The target is mitochondrial 5-demethoxyubiquinone hydroxylase from Acariformes.

Target sequence: MAGYLGRFRHRMYDRIIRVDHAGELGADRIYFGQMLALRSRYPEKAAIIQKMWDQEKVHLNKFEYYAAKHRARKSMLLPIWQAGAFGLGFVPALLGPNAAMAVTEAVEKVIVQHYDSQLRELMADDPVKNEEMIKTISQFRDEEQHHHDCALEHDAKKAPGYQLLSVAVENICKVAVKVAEKI

Starting minibinder sequence: DDEDKKLLRELLKAFKKVVRVVAKALRKMSGGNDSEEVKEALKAMEKWLETIEKLIEKVLASQ

Computed backbone of the complex, before any changes:
Amino acid sequence: MAGYLGRFRHRMYDRIIRVDHAGELGADRIYFGQMLALRSRYPEKAAIIQKMWDQEKVHLNKFEYYAAKHRARKSMLLPIWQAGAFGLGFVPALLGPNAAMAVTEAVEKVIVQHYDSQLRELMADDPVKNEEMIKTISQFRDEEQHHHDCALEHDAKKAPGYQLLSVAVENICKVAVKVAEKI
Amino acid sequence: DDEDKKLLRELLKAFKKVVRVVAKALRKMSGGNDSEEVKEALKAMEKWLETIEKLIEKVLASQ
Repeated sequence: MAGYLGRFRHRMYDRIIRVDHAGELGADRIYFGQMLALRSRYPEKAAIIQKMWDQEKVHLNKFEYYAAKHRARKSMLLPIWQAGAFGLGFVPALLGPNAAMAVTEAVEKVIVQHYDSQLRELMADDPVKNEEMIKTISQFRDEEQHHHDCALEHDAKKAPGYQLLSVAVENICKVAVKVAEKI
Repeated sequence: DDEDKKLLRELLKAFKKVVRVVAKALRKMSGGNDSEEVKEALKAMEKWLETIEKLIEKVLASQ
């Protein structure tokens, strides 16, 4: 039983770390794409994006550390995540900074929901054994919630085509999570 | 395998959806005029989708 639970928990950590690493790499590339589209014409919005991007770099580094510590397999699709996430940041931002904020809002909404799901899983398994991972994901979840709220404060809902853009971005994030859990 | 192929097709469809939404909004903002800036943006979006499609095909071929 102890060996079975140890292998079960390792597989759970492998999946969690693979998805969260891919997600944080995606967030990093999204903010990079937004910065490229907006920095020259919208330096004030770029400064807001830079602050969020700095936090995502910390998140990414943490899951790089966890991947090594727990011998977790990173996604096989990292080139796809990088190219796709860059375009997800850059392409909507061509509509202006409000569309960039709408993308951030939609992405962070899905990420917060995903982190909440992982926290429920870790708590249901063993809150004592999983204490470190729970603390990390809880902190990152709260920071992503703040990014979500910041995007709303900075006119995400004024984006051209906001409703359709938000639904499309949420859908791609949900599909990407499913893909990263497996591949 | 077949499930992986299905998931990757879903991913590509999701990327295509984002481009369609942005392209529609971009044309609306420009009043239906395809200025040089609009044409270049639409070209960049198509190149982006082609890149993603090629990367997905590369992954599928390595199976």

None of these binders has been made or tested; every structure and binding effect here is a computed prediction.

The first variant changes the binder's Leu7 to Phe. The leucine sits in helix 1, against the target's Lys182. In which direction does this push binding?

Prediction: Sharply downward. The variant has no reliable bound pose, so there are no new contacts to read. A rigid aromatic ring may be too bulky for the space that leucine occupies. The starting sequence remains the working design.

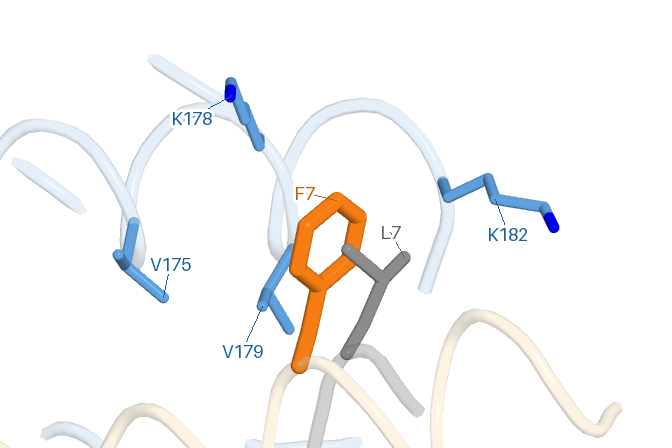
Leu7 to Phe, laid onto the earlier design's pose near Val175, Lys178, Val179 and Lys182, with the old side chain gray, the new one orange and target residues blue. In every panel, a dashed line is a polar contact in that particular model; the text counts only contacts that most of the models share.

Now change Leu11 to Val and Ala14 to Asp, both in helix 1. Leu11 lies against the target's Trp81 and Val175, and Ala14 against its Ile172. How does this variant compare with the working design in affinity?

Prediction: It falls far short. No dependable binding arrangement emerges. Valine shortens a hydrophobic side chain and aspartate puts a charge beside a nonpolar one, so either could be responsible. Neither is kept.

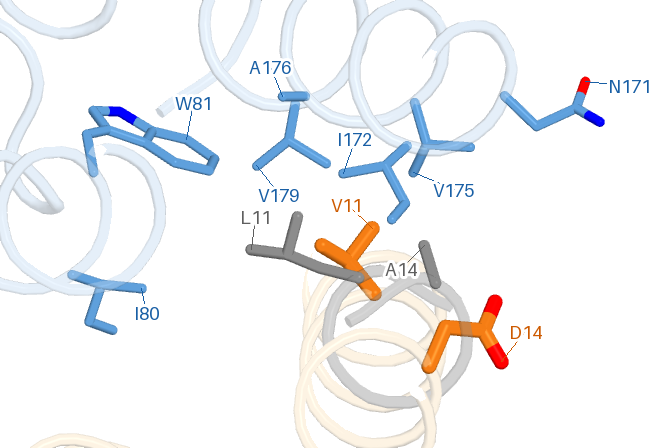
Leu11 to Val and Ala14 to Asp, with target residues including Trp81, Ile172 and Val175.

Leu8 in helix 1 touches the target's Ile183, while Leu55 in helix 2 rests on the target's Pro79 and Ile80. Is binding lower or higher after changing Leu8 to Phe and Leu55 to Val?

Prediction: Much lower. The model cannot place this variant with confidence. The ring might crowd one site, or the shorter valine might leave a gap at the other; the pair does not tell us which. Both leucines stay.

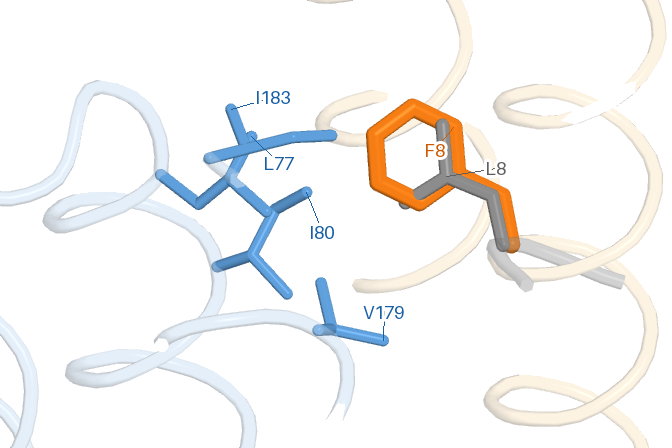
Leu8 to Phe, with the target's Leu77, Ile80, Val179 and Ile183.

Take Phe15 to Gln together with Lys17 to Met, in helix 1. Phe15 covers the target's Gly84 and Ile172, and Lys17 only grazes its Ala168. Should we consider this variant a downgrade?

Prediction: Yes, a downgrade, and it is set aside. Gln15 keeps Ile172 but loses Gly84, and Met17 still hardly reaches Ala168. Several neighboring contacts shift too. Glycine has no side chain and leaves a hollow that a ring can fill, so losing the phenylalanine is the likelier cause, though the changes are not separated.

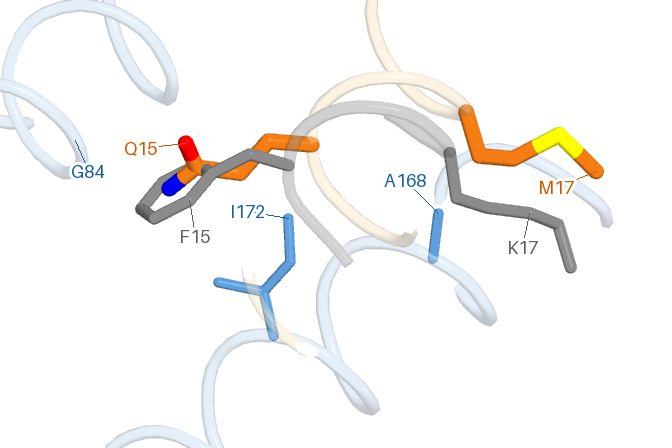
Phe15 to Gln and Lys17 to Met, with the target's Gly84, Ala168 and Ile172.

Near the start of helix 1, the binder's Asp4 meets Ile183, the target's last residue. Which way does changing Asp4 to Ile move binding?

Prediction: Strongly upward. Ile4 lies against both Lys182 and Ile183 of the target. Nearby, the binder's Glu3 gains packing against Lys182 and its Leu7 shifts onto Val175 and Lys178, although Leu8 lets go of Ile183. A hydrophobic side chain probably suits the isoleucine and the carbon stem of the lysine better than a carboxylate does. Ile4 joins the working design.

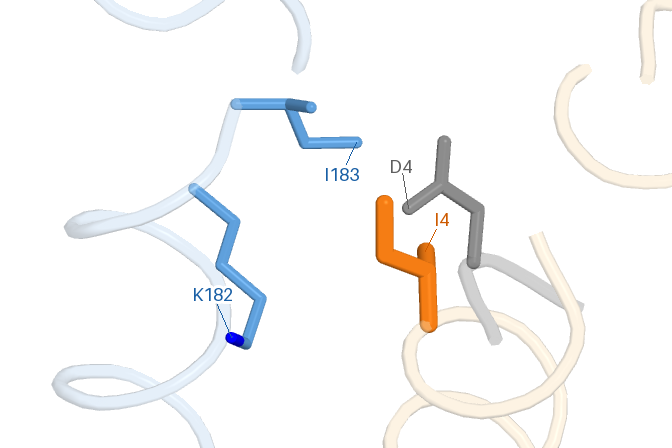
Asp4 to Ile, with the target's Lys182 and Ile183.

Farther along helix 1, Val21 nestles against the target's Leu164 and Leu165. If we change Val21 to Ile, how does the affinity compare with that of the working design?

Prediction: It matches closely. Ile21 touches the same leucines, and added contacts from helix 2 to the target's Leu94 and Ala83 bring no clear benefit. Valine apparently covers this patch well enough, and it stays.

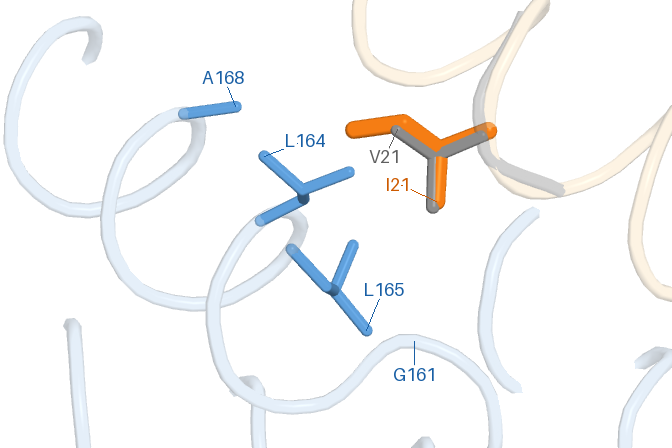
Val21 to Ile, with the target's Gly161, Leu164, Leu165 and Ala168.

Next come Met29 to Gln, at the end of helix 1, and Ala44 to Tyr, in helix 2. Met29 touches the target's Leu95, while Ala44 makes no lasting contact with the target. Is binding lower or higher afterward?

Prediction: Higher. Gln29 forms a hydrogen bond to the backbone of Leu95, Tyr44 reaches the target's Phe90 and Val91, and the binder's Leu26 picks up Leu94. The amide supplies a polar anchor and the ring covers more hydrophobic surface, so either or both may help. Both enter the working design.

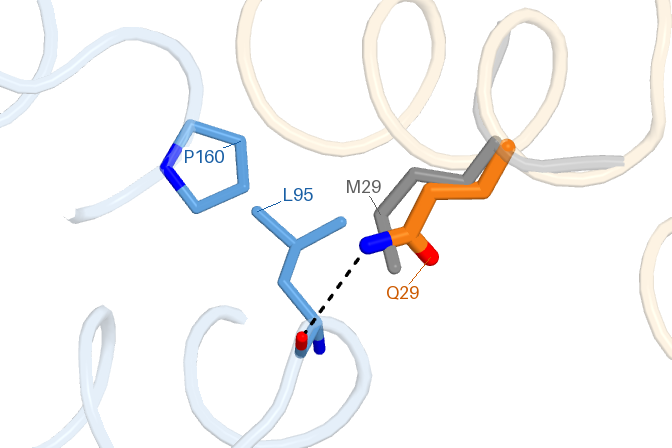
Met29 to Gln, with the target's Leu95 and Pro160.

The binder's Leu11 now sits among the target's Trp81, Ile172 and Val175, and its Ala41, in helix 2, just brushes Leu94. Would a variant with Leu11 to His and Ala41 to Phe count as a downgrade?

Prediction: Yes, a large one, with no trustworthy pose. A polar histidine seems ill suited to such hydrophobic surroundings, and the earlier variant that replaced Leu11 also lost its pose. Each carries a second change, however, and Phe41 could be the trouble here. Both changes are dropped.

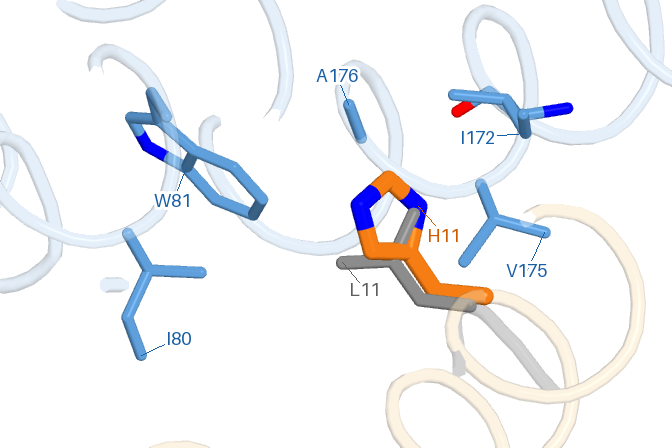
Leu11 to His, with the target's Ile80, Trp81, Ile172, Val175 and Ala176.

Consider Ile4 to Met with Leu7 to Arg. In the working design's model, Ile4 leans on the target's Ile183, and Leu7 on its Val175, Lys178 and Val179. In which direction does this pair push binding?

Prediction: Steeply downward. Met4 reaches Val179, Lys182 and Ile183, but Arg7 loses Val175. The binder's Leu8 and Leu26 also lose contacts, and its Gln29 hydrogen bond disappears. Placing a positive charge beside Lys178, where leucine covered valines, is a plausible cause, though methionine may share the blame. Ile4 and Leu7 remain.

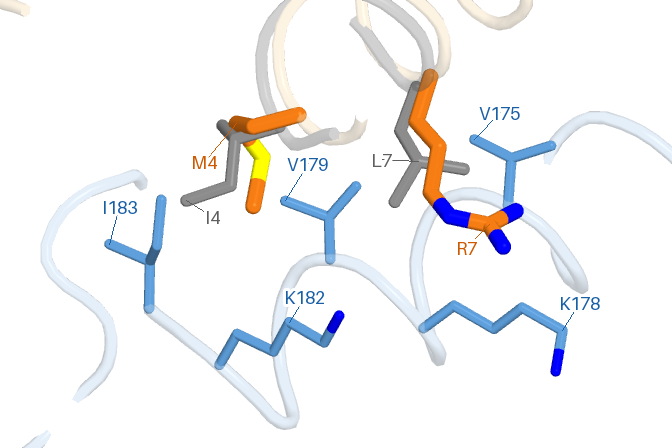
Leu7 to Arg and Ile4 to Met, with the target's Val175, Lys178, Val179, Lys182 and Ile183.

Back in helix 2, Tyr44 lies against the target's Phe90 and Val91. Changing Tyr44 to Phe removes only a hydroxyl group. How does this variant's affinity measure up to the working design's?

Prediction: It outperforms the working design. Phe44 has the same partners, so the contacts alone do not explain the gain. Perhaps the hydroxyl is costly to pull away from water beside a nonpolar patch. Phe44 is carried forward.

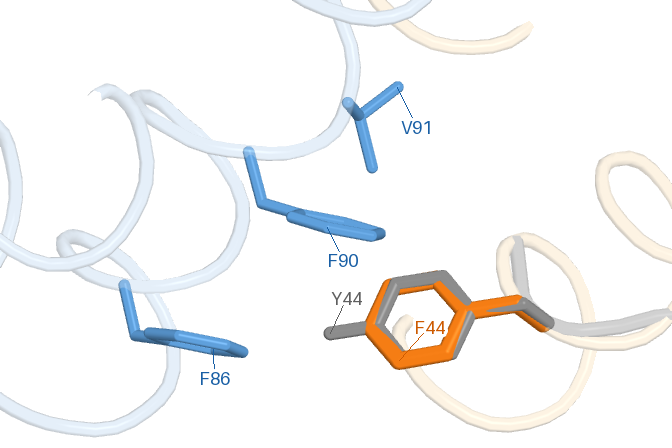
Tyr44 to Phe, with the target's Phe86, Phe90 and Val91.

One helical turn away, the binder's Ala41 is only just within reach of the target's Leu94. Is binding lower or higher after changing Ala41 to Lys?

Prediction: Neither; it is essentially the same. Lys41 settles against Leu94, while the binder's Leu26 loses its contact with that residue. One contact seems simply to replace another, with the flexible lysine presumably leaving its charge in water. The working design keeps Ala41.

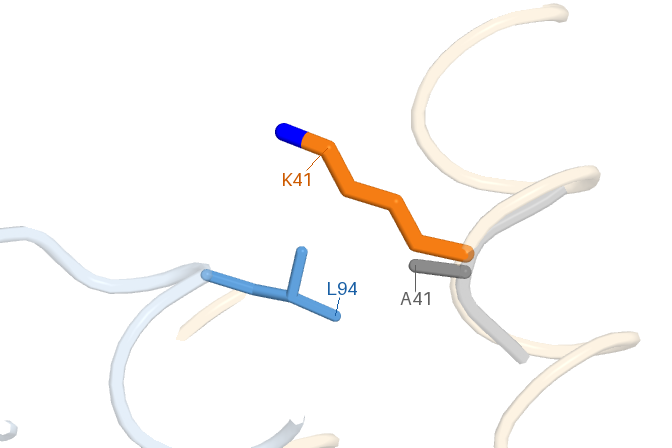
Ala41 to Lys, with the target's Leu94.

In the middle of helix 1, Ala14 faces the target's Ile172. Should changing Ala14 to Leu be regarded as a downgrade?

Prediction: No, essentially a lateral move. Leu14 keeps Ile172 and adds the target's Asn171, but the binder's Val18 loses Ala168 and its Val21 loses Leu165. The larger side chain may ease the helix away from the target, giving up as much as it gains. Ala14 is retained.

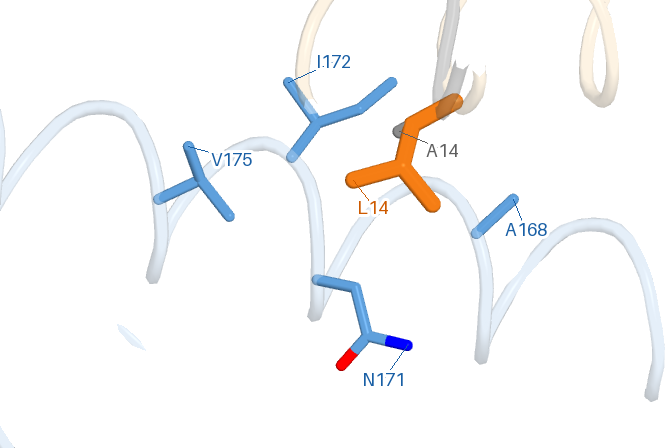
Ala14 to Leu, with the target's Ala168, Asn171, Ile172 and Val175.

The binder's Gln29 makes a hydrogen bond to the backbone of the target's Leu95. Which way does changing Gln29 to Ile send binding?

Prediction: Downward. Ile29 only skims the target's Leu95 and Pro160, and the binder's Leu26 slips off Leu94. An isoleucine side chain cannot form the hydrogen bond and offers little packing in exchange, which suggests that the amide matters here. Gln29 stays.

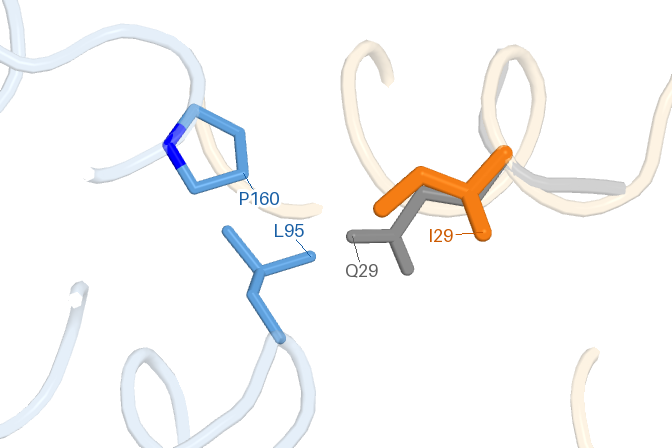
Gln29 to Ile, with the target's Leu95 and Pro160.

Return to Ile4, which rests on the target's Lys182 and Ile183. With Ile4 changed to Gly, how does the affinity compare with the working design's?

Prediction: It falls a long way short. Gly4 holds no steady contact with the target. Removing the side chain presumably uncovers the hydrophobic patch, and glycine may also loosen the start of the helix. The working design holds on to Ile4.

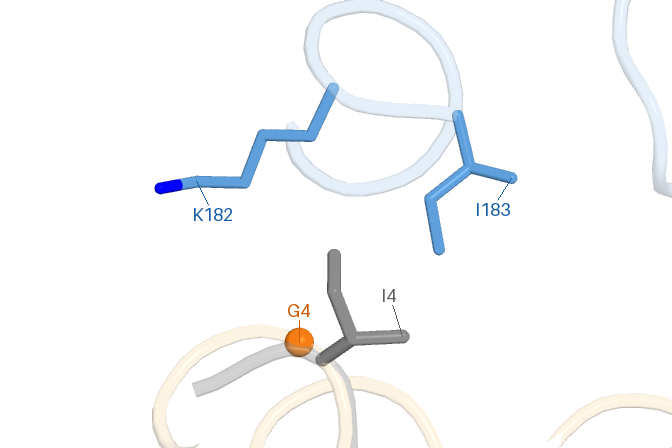
Ile4 to Gly, with the target's Lys182 and Ile183.

Toward the end of helix 2, Val59 touches Leu77 in a target loop. Does changing Val59 to Ala leave binding lower or higher?

Prediction: Neither; it is about the same. Ala59 makes only glancing contact with the target's Leu77 and Ile80, so the valine's packing at this edge probably contributes little. With nothing gained, Val59 remains.

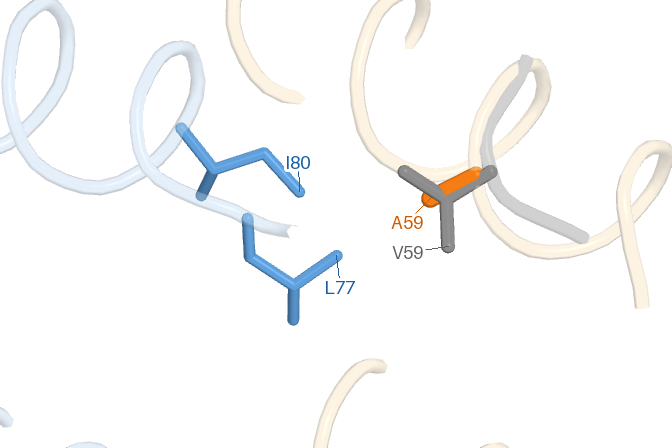
Val59 to Ala, with the target's Leu77 and Ile80.

Also in helix 2, Ile56 scarcely meets the target's Ile80. Is a variant with Ile56 changed to Trp a downgrade from the working design?

Prediction: Yes, a downgrade, and it is not adopted. Trp56 does make fuller contact with Ile80, so the contacts do not account for the loss. The large ring may fit awkwardly between the binder's own helices and the target.

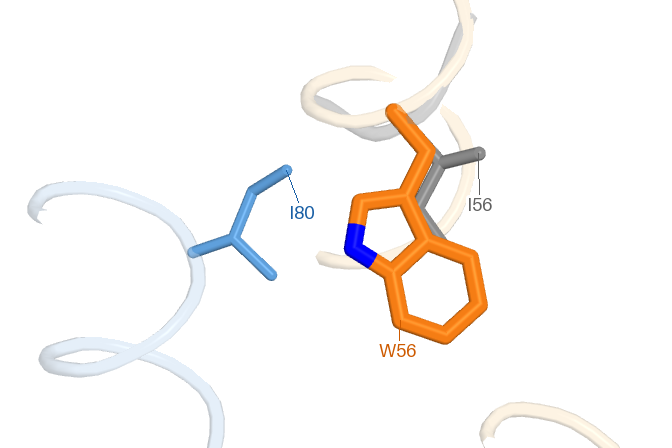
Ile56 to Trp, with the target's Ile80.

The best design overall carries Asp4 to Ile, Met29 to Gln and Ala44 to Phe, the last by way of tyrosine. It has a confidently modelled interface and is predicted to bind far better than the starting design.

Final sequence: DDEIKKLLRELLKAFKKVVRVVAKALRKQSGGNDSEEVKEALKFMEKWLETIEKLIEKVLASQ

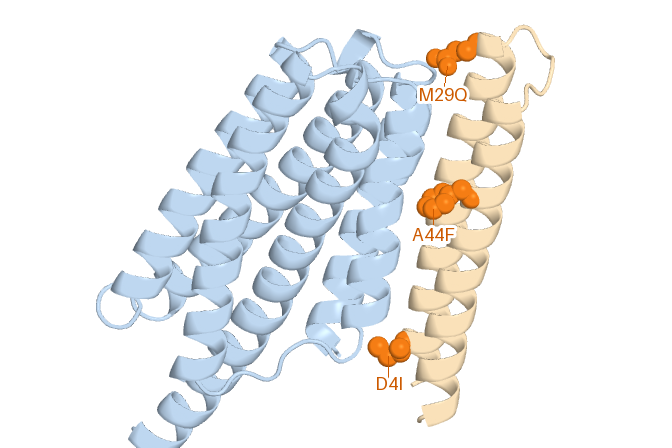
The whole final complex, with the target pale blue, the binder pale orange and the side chains that differ from the start as orange spheres.

What, then, does this target want from a binder? The predictions favor a largely hydrophobic face spread over two helices. At the start of helix 1, they favor isoleucine at position 4 against the target's Lys182 and Ile183, beside a salt bridge from the binder's Glu3 to Lys182. They favor leucine at position 7 and, on the evidence of paired changes only, keeping Leu8, Leu11, Phe15 and Leu55. The far end of helix 1 does best with glutamine at position 29, hydrogen bonded to the backbone of the target's Leu95, and helix 2 with phenylalanine at position 44, over the target's Phe90 and Val91.

The binder's Val18, Val22 and Trp48 also carry the modelled interface, with Trp48 hydrogen bonded to the backbone of the target's Ala83, but no variant tests them. Leu14, Ile21, Lys41 and Ala59 are each tolerated without predicted gain.

The predictions argue against aspartate or glycine at position 4, phenylalanine at 7, isoleucine at 29 and tryptophan at 56. Less directly, they discourage polar or charged side chains at positions 7, 11, 14 and 15. They favor side chains that suit the local shape and chemistry, since an added contact alone does not reliably improve predicted binding.